# Substitutions in a minibinder against a UspA domain-containing protein

Target, UspA domain-containing protein: MHKILVAVDGSEHSERAVRYLIGLIQDGGLLGGSVEVHLVNVQPLLPTRIAQDMAGDELDRYYDEKSAEDLQKAIALLQQEGIAFTIHMLQGDAASKIIAASQSLGCDSIILGSHGNGFLAGIFLGSVAAKVVQLSNIPITLVK

Starting binder: GLTPEQYDEANAGALVFDWFLRKLKRKVKLSPEDRKKIVDYVAERVPKDIFEEYIRRAEEVLRQ

Modelled complex:
């Protein structure tokens, strides 16, 4: 059993990450057995000054809508190929949430697009991909 | 280009605008005071040309 986390943000790079995983599964079982797929989407938190005036169900609906949009293509691709998956809609710092999810789910590896937000955050803050590579204890596949 | 701090501020503004646009599309009624609070938040953070485009998009939704 191979437990694989795929981080998806609706970008072309994350879409290519999903297509890469599909290829690995379908190419004669290159992963060497059954695969358990976890799709993870992380939404940035609305600023506290705005969020504090919202009802909880309004805030939940907002994040759910954003996550559904980001996940829409990935879900369609996996369903089209008959591949089972579990969805995780999270909120917060993307790198931190991806790492925590991989640990709590007992994932064997993480797949994500090589490009993400935060590239311009300075030399001490990299993109989500760079931070995940720095923080992960398990294999990372970056898809260009 | 933007400094890292300016980029963070612009991202926060963009996020709030996206939330605001969704409320308008759902026909959620907002008081004039709440609209001003939201618009000011966005205006203070995003570059002027982006803010002008955001206002055009909001006006277009309101005409629907």
């Amino acid at each position: 059993m191979h437990k694989i986390l795929v981080a998806v943000d609706g970008s072309e790079h994350s879409e290519r990450a999903v297509r890469y995983l599909i290829g690995l599964i379908q190419d004669g079982g290159l992963l060497g057995g059954s695969v358990e797929v976890h799709l993870v989407n992380v939404q940035p938190l609305l600023p506290t000054r705005i969020a504090q005036d919202m009802a909880g169900d309004e805030l939940d609906r907002y994040y759910d809508e954003k996550s559904a949009e980001d996940l829409q293509k990935a879900i369609a691709l996996l369903q089209q190929e008959g591949i089972a998956f579990t969805i995780h809609m999270l909120q917060g710092d993307a790198a931190s949430k991806i790492i925590a999810a991989s640990q709590s789910l007992g994932c064997d590896s993480i797949i994500l697009g090589s490009h993400g937000n935060g590239f311009l955050a300075g030399i001490f803050l990299g993109s989500v991909a760079a931070k995940v590579v720095q923080l992960s204890n398990i294999p990372i596949t970056l898809v260009k | 280009g933007l400094t890292p701090e300016q980029y963070d501020e612009a991202n926060a503004g963009a996020l709030v605008f996206d939330w605001f646009l969704r409320k308008l599309k759902r026909k959620v009624k907002l008081s004039p005071e709440d609209r001003k609070k939201i618009v000011d938040y966005v205006a203070e953070r995003v570059p002027k040309d982006i803010f002008e485009e955001y206002i055009r998009r909001a006006e277009e939704v309101l005409r629907q």

All structures and changes in binding below were predicted computationally, and none was confirmed by measurement.

## 1. Leu15Arg

Taken on its own, Leu15Arg appeared to disfavor predicted binding. Neither the starting design nor this helix 1 mutant could be placed reliably on the target, so no contacts explained the difference. The starting sequence remained the working design.

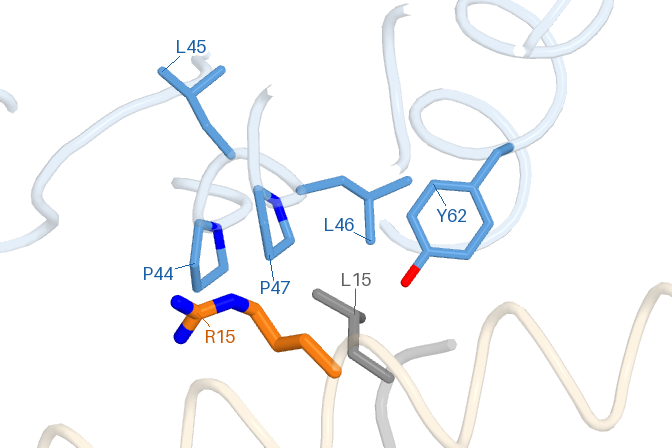
Leu15Arg, with the old side chain in gray, the new one in orange, and target Pro44, Leu45, Leu46, Pro47 and Tyr62 in blue. Only one of the repeated predictions is pictured each time, with dashes for its possible hydrogen bonds; a bond that most other predictions lack is treated as absent in the text.

## 2. Asp34Gln

In our computational screen, Asp34Gln was predicted to leave binding essentially unchanged. The substitution removed a negative charge from helix 2, but the glutamine formed no lasting contact with the target. It was not kept.

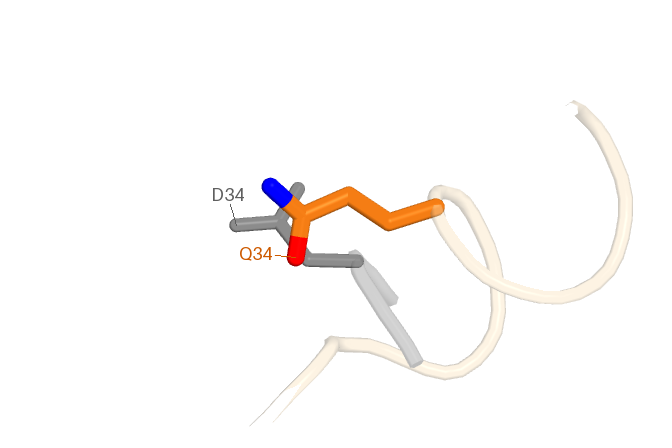
Asp34Gln, with no target residue near enough to be drawn.

## 3. Trp19Phe

Carrying Trp19Phe, the binder was predicted to bind more strongly than the working design. It now took a well-defined position, with Phe19 on helix 1 resting against target Leu46, Ile50, Met54 and Tyr62. This hydrophobic patch probably accommodated a phenyl ring more easily than the bulkier indole of tryptophan. The mutant became the working design.

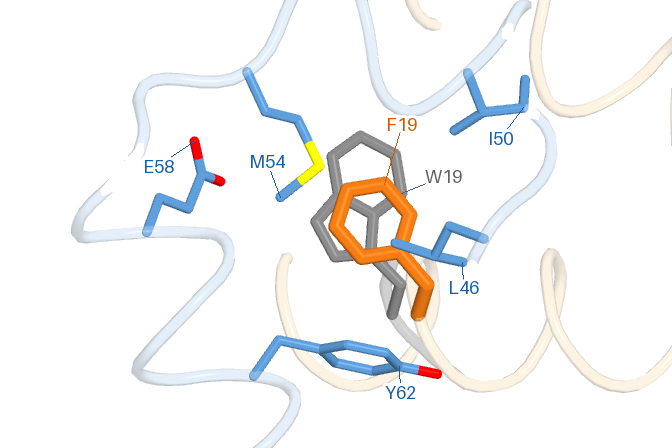
Trp19Phe, with target Leu46, Ile50, Met54, Glu58 and Tyr62.

## 4. Arg22Glu

Arg22Glu was worth a look, because it impaired modelled binding. Arg22, on helix 1, had lain against target Tyr62 and Lys66 and formed a salt bridge with target Glu69. With glutamate, the binder had no dependable placement. Reversing the charge probably turned that bridge into a repulsion, outweighing any attraction to Lys66. Arg22 stayed.

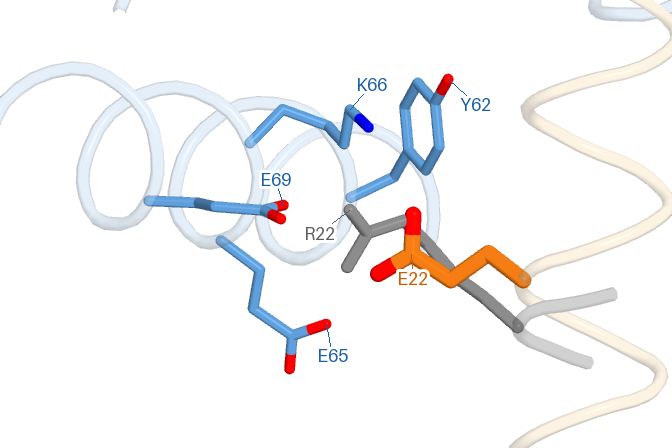
Arg22Glu, with target Tyr62, Glu65, Lys66 and Glu69.

## 5. Phe19Ala

The Phe19Ala mutant's affinity was estimated to be far lower than that of the working design. Without the ring that had met target Leu46, Ile50, Met54 and Tyr62, no convincing complex emerged. A methyl group was presumably too small to cover the patch, and Phe19 was retained.

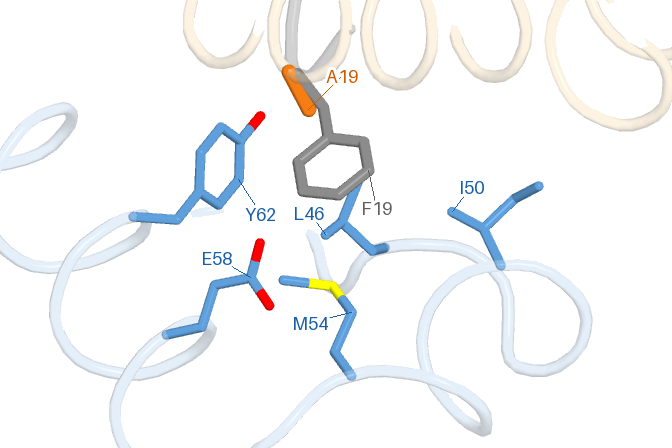
Phe19Ala laid onto the earlier design's pose, with target Leu46, Ile50, Met54, Glu58 and Tyr62.

## 6. Asp34Gln with Phe19

Added to the Phe19 design, Asp34Gln appeared to favor predicted binding. Asp34 on helix 2 had sat near the similarly charged target Asp53, whereas Gln34 only grazed target Asp53 and Met54. Elsewhere, binder Ile50 lost its contact with target Phe119.

Relief of charge repulsion was the likely benefit. It may have gone unseen in mutant 2 because the binder then lacked a settled position that brought the aspartates together. Gln34 was carried forward.

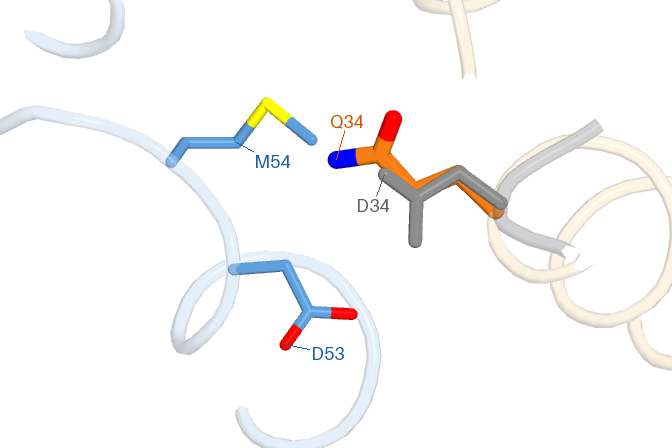
Asp34Gln, with target Asp53 and Met54.

## 7. Leu15Arg with Phe19 and Gln34

In this background, Leu15Arg was predicted to strengthen binding. Leu15 had leaned on target Pro44 and Leu46. Arg15 kept the Pro44 contact and made a hydrogen bond through its own backbone to target Tyr62, while binder Leu30 came against target Met54. These changes suggested that helix 1 had settled more favorably. The contrast with mutant 1 showed how much a substitution could depend on the rest of the binder. Arg15 joined the working design.

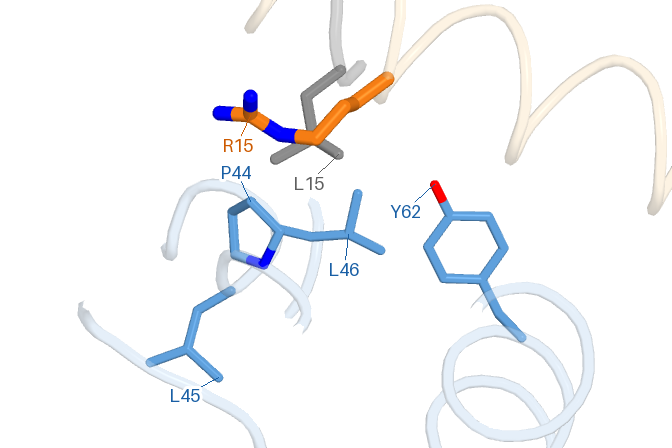
Leu15Arg, with target Pro44, Leu45, Leu46 and Tyr62.

## 8. Arg15Asn

Carrying Arg15Asn, the binder was expected to bind about as well as the working design. Asparagine gave up the packing against target Pro44 but preserved the backbone hydrogen bond to target Tyr62. That bond, seen with both polar residues and absent with leucine, may have mattered more than length or charge. Arg15 stayed.

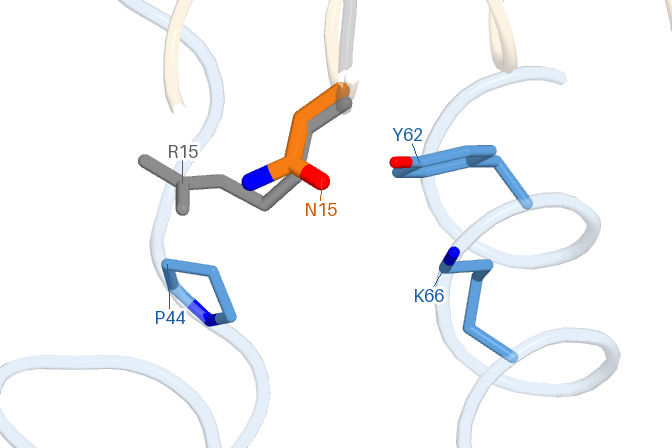
Arg15Asn, with target Pro44, Tyr62 and Lys66.

## 9. Asp18Tyr

Asp18Tyr was of interest because it severely impaired modelled binding. Asp18 on helix 1 had formed a salt bridge with target Lys66, and the mutant could not be positioned with any certainty. Loss of the charge pair, crowding by the large ring, or both could have been responsible. The substitution was dropped.

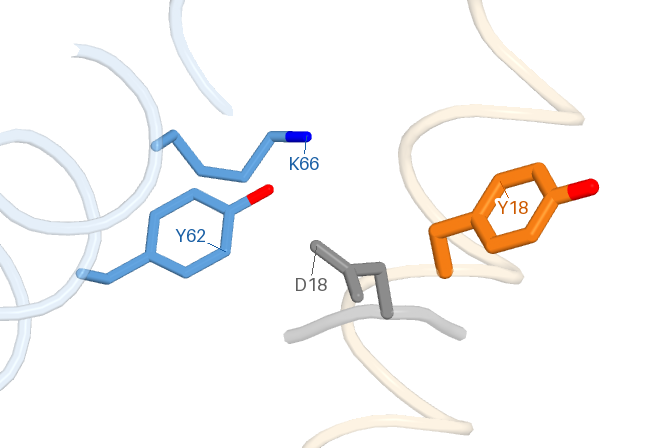
Asp18Tyr, with target Tyr62 and Lys66.

## 10. Ile50Phe

The Ile50Phe mutant's affinity was estimated to be close to that of the working design. At binder position 50, on helix 3, both side chains rested against Phe119 in a target loop. Either hydrophobic group seemed adequate for this contact, and the binder kept its isoleucine.

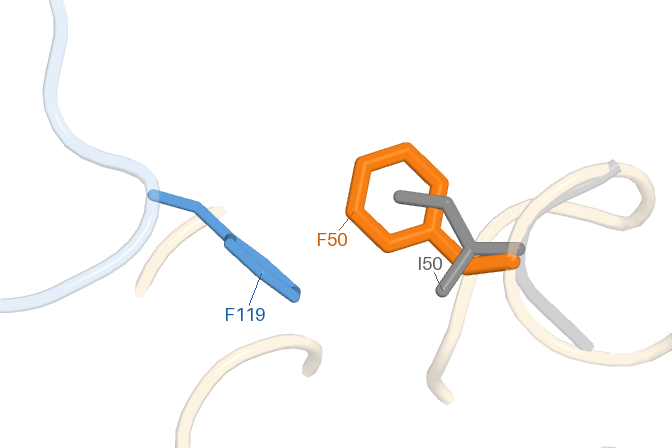
Binder Ile50Phe, with target Phe119.

## 11. Arg22Lys

Taken alone, Arg22Lys appeared to weaken predicted binding. Arg22 had formed salt bridges with target Glu65 and Glu69. Lysine lay against target Tyr62 and Lys66 and still paired with Glu69, but no longer with Glu65. Positive charge was apparently only part of the requirement, as arginine's broad guanidinium group can span neighboring carboxylates more readily than lysine's amine. Arg22 was retained.

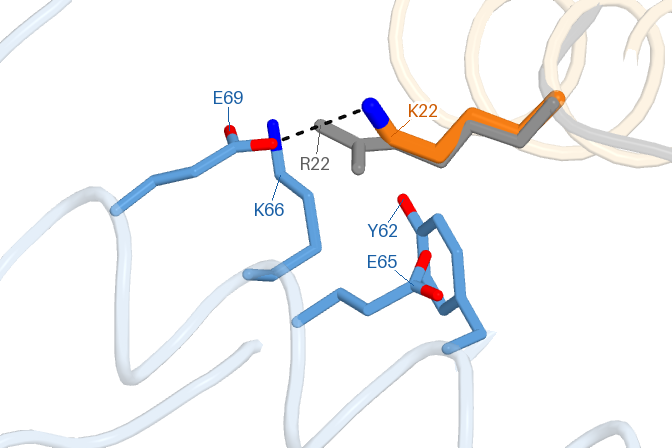
Arg22Lys, with target Tyr62, Glu65, Lys66 and Glu69.

## 12. Tyr7Phe

In our screen, Tyr7Phe was predicted to leave binding about the same. Tyr7, early in helix 1, had lain along the target loop at Gly118, Phe119 and Leu120, while phenylalanine merely brushed Gly118. The lost packing therefore seemed to contribute little. Tyr7 stayed.

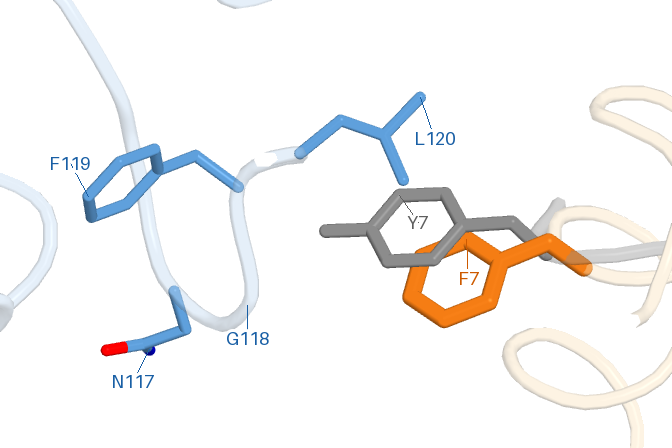
Tyr7Phe, with target Asn117, Gly118, Phe119 and Leu120.

## 13. Glu44Asp

With Glu44Asp, the binder was expected to bind much like the working design. Glu44 on helix 2 had formed a salt bridge with target Arg49, and the shorter aspartate made no persistent contact. This bridge appeared dispensable, as can happen when water competes for the charges. The working design was unchanged.

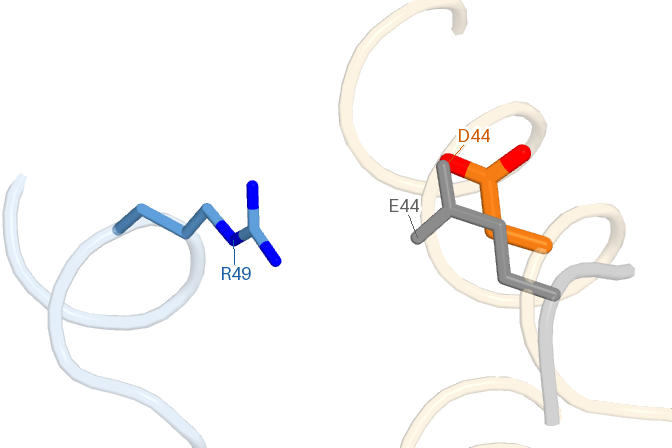
Glu44Asp, with target Arg49.

## 14. Tyr41Leu

Tyr41Leu was worth noting, because it greatly reduced computed binding. Tyr41 on helix 2 had covered target Pro47, Arg49 and Ile50, and with leucine no reliable binding arrangement was found. A shorter, branched side chain probably could not replace the broad face of the ring, although the hydroxyl's role was not tested separately. Tyr41 was kept.

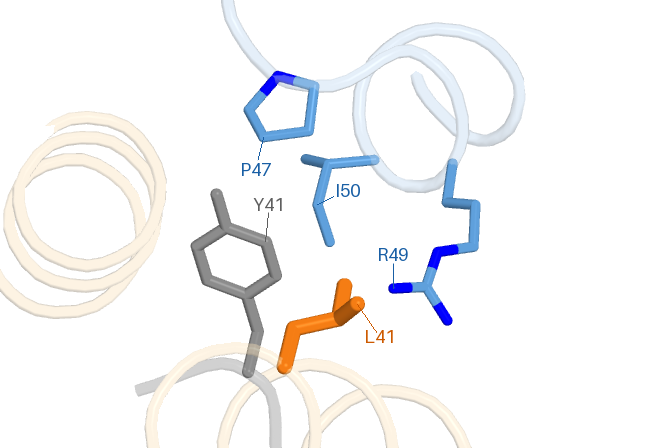
Tyr41Leu, with target Pro47, Arg49 and Ile50.

## 15. Phe19Val

The Phe19Val mutant's affinity was estimated to be lower than that of the working design. Phe19 had reached target Leu46, Ile50, Met54, Leu59 and Tyr62, whereas valine missed Ile50 and Leu59.

Binder Leu30 also parted from target Met54, binder Ile38 left target Ile50, and binder Gln34 lost a hydrogen bond it had by then formed to the backbone of target Asp53. New packing between binder Lys37 and target Ile50 evidently did not compensate. Phe19 stayed.

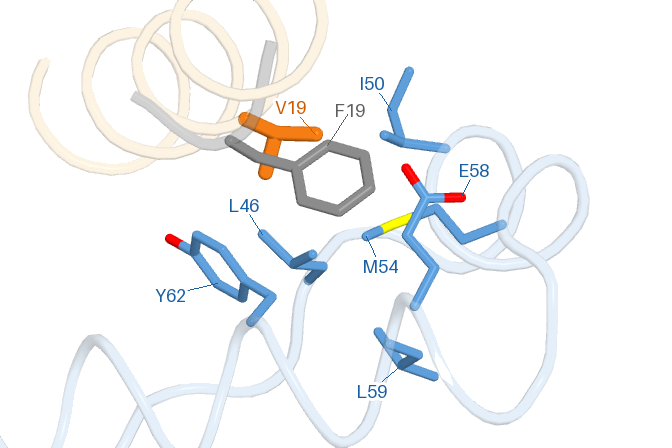
Phe19Val, with target Leu46, Ile50, Met54, Glu58, Leu59 and Tyr62.

## 16. Phe19Ile

On its own, Phe19Ile appeared to strongly disfavor predicted binding. Of the ring's target partners, isoleucine retained only Met54 and Tyr62. Binder Leu30 and Gln34 lost the same interactions as with valine, and the salt bridge from binder Arg26 to target Glu58 disappeared.

Isoleucine is larger than valine yet caused the greater drop, so the patch seemed to select for shape as well as size. Phe19 was again retained.

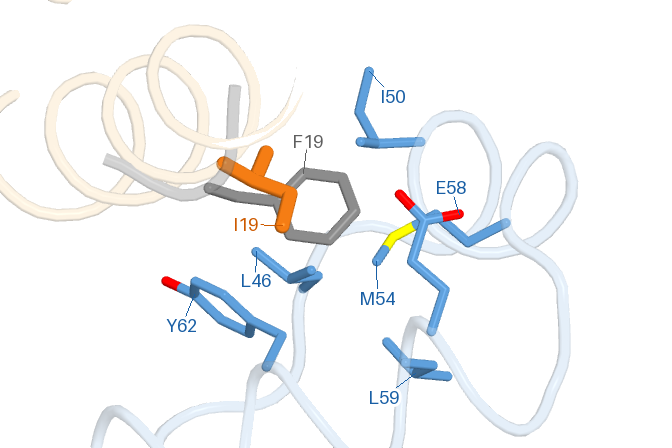
Phe19Ile, with target Leu46, Ile50, Met54, Glu58, Leu59 and Tyr62.

## 17. Ala12Met

In our computational screen, Ala12Met was predicted to strengthen binding greatly. Ala12 on helix 1 had made no consistent contact, whereas methionine reached target Pro47. Binder Arg15, a helical turn away, also gained hydrogen bonds to target Gln43 and the backbone of target Pro44, along with packing against target Tyr62. The long, flexible side chain probably filled unused space and helped seat that arginine. Met12 was carried forward.

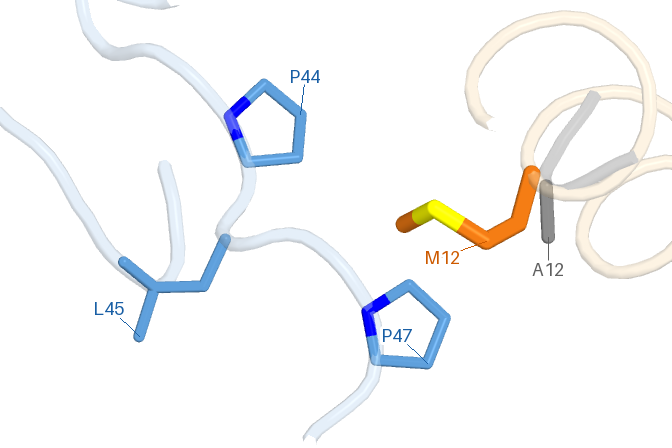
Ala12Met, with target Pro44, Leu45 and Pro47.

## The final design

The best design overall was mutant 17, which combined Ala12Met, Leu15Arg, Trp19Phe and Asp34Gln. Its interface was modelled with confidence, and its predicted binding was far better than that of the start.

Final binder: GLTPEQYDEANMGARVFDFFLRKLKRKVKLSPEQRKKIVDYVAERVPKDIFEEYIRRAEEVLRQ

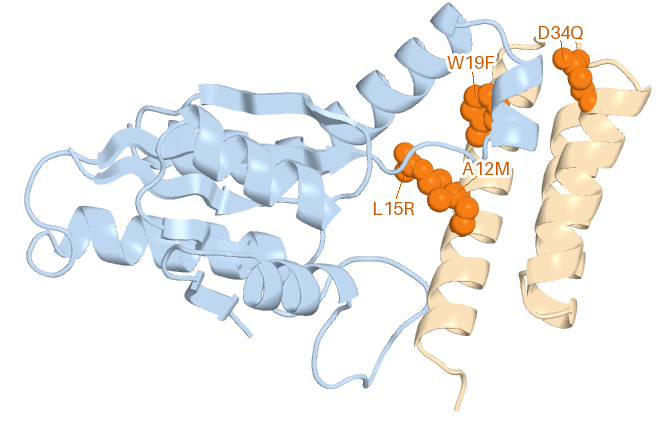
The whole final complex, with the target in pale blue, the binder in pale orange, and side chains that differ from the start as orange spheres.

## What this target wants from a binder

The predictions favored a hydrophobic center built on binder helices 1 and 2. Phenylalanine at position 19 best suited the patch of target Leu46, Ile50, Met54, Leu59 and Tyr62. Binder Tyr41 supplied a ring over target Pro47, Arg49 and Ile50, and binder Met12 added a long nonpolar side chain against the same proline.

Around that center, they favored matched charges, with binder Asp18 facing target Lys66 and binder Arg22 spanning target Glu65 and Glu69. Once Phe19 was present, they also preferred neutral Gln34 beside target Asp53 and a polar residue at binder position 15. Binder positions 7, 44 and 50 tolerated the conservative changes tried.

The predictions argued against tryptophan, alanine or β-branched residues at binder position 19, leucine at 41, tyrosine at 18, glutamate or lysine at 22, and aspartate at 34.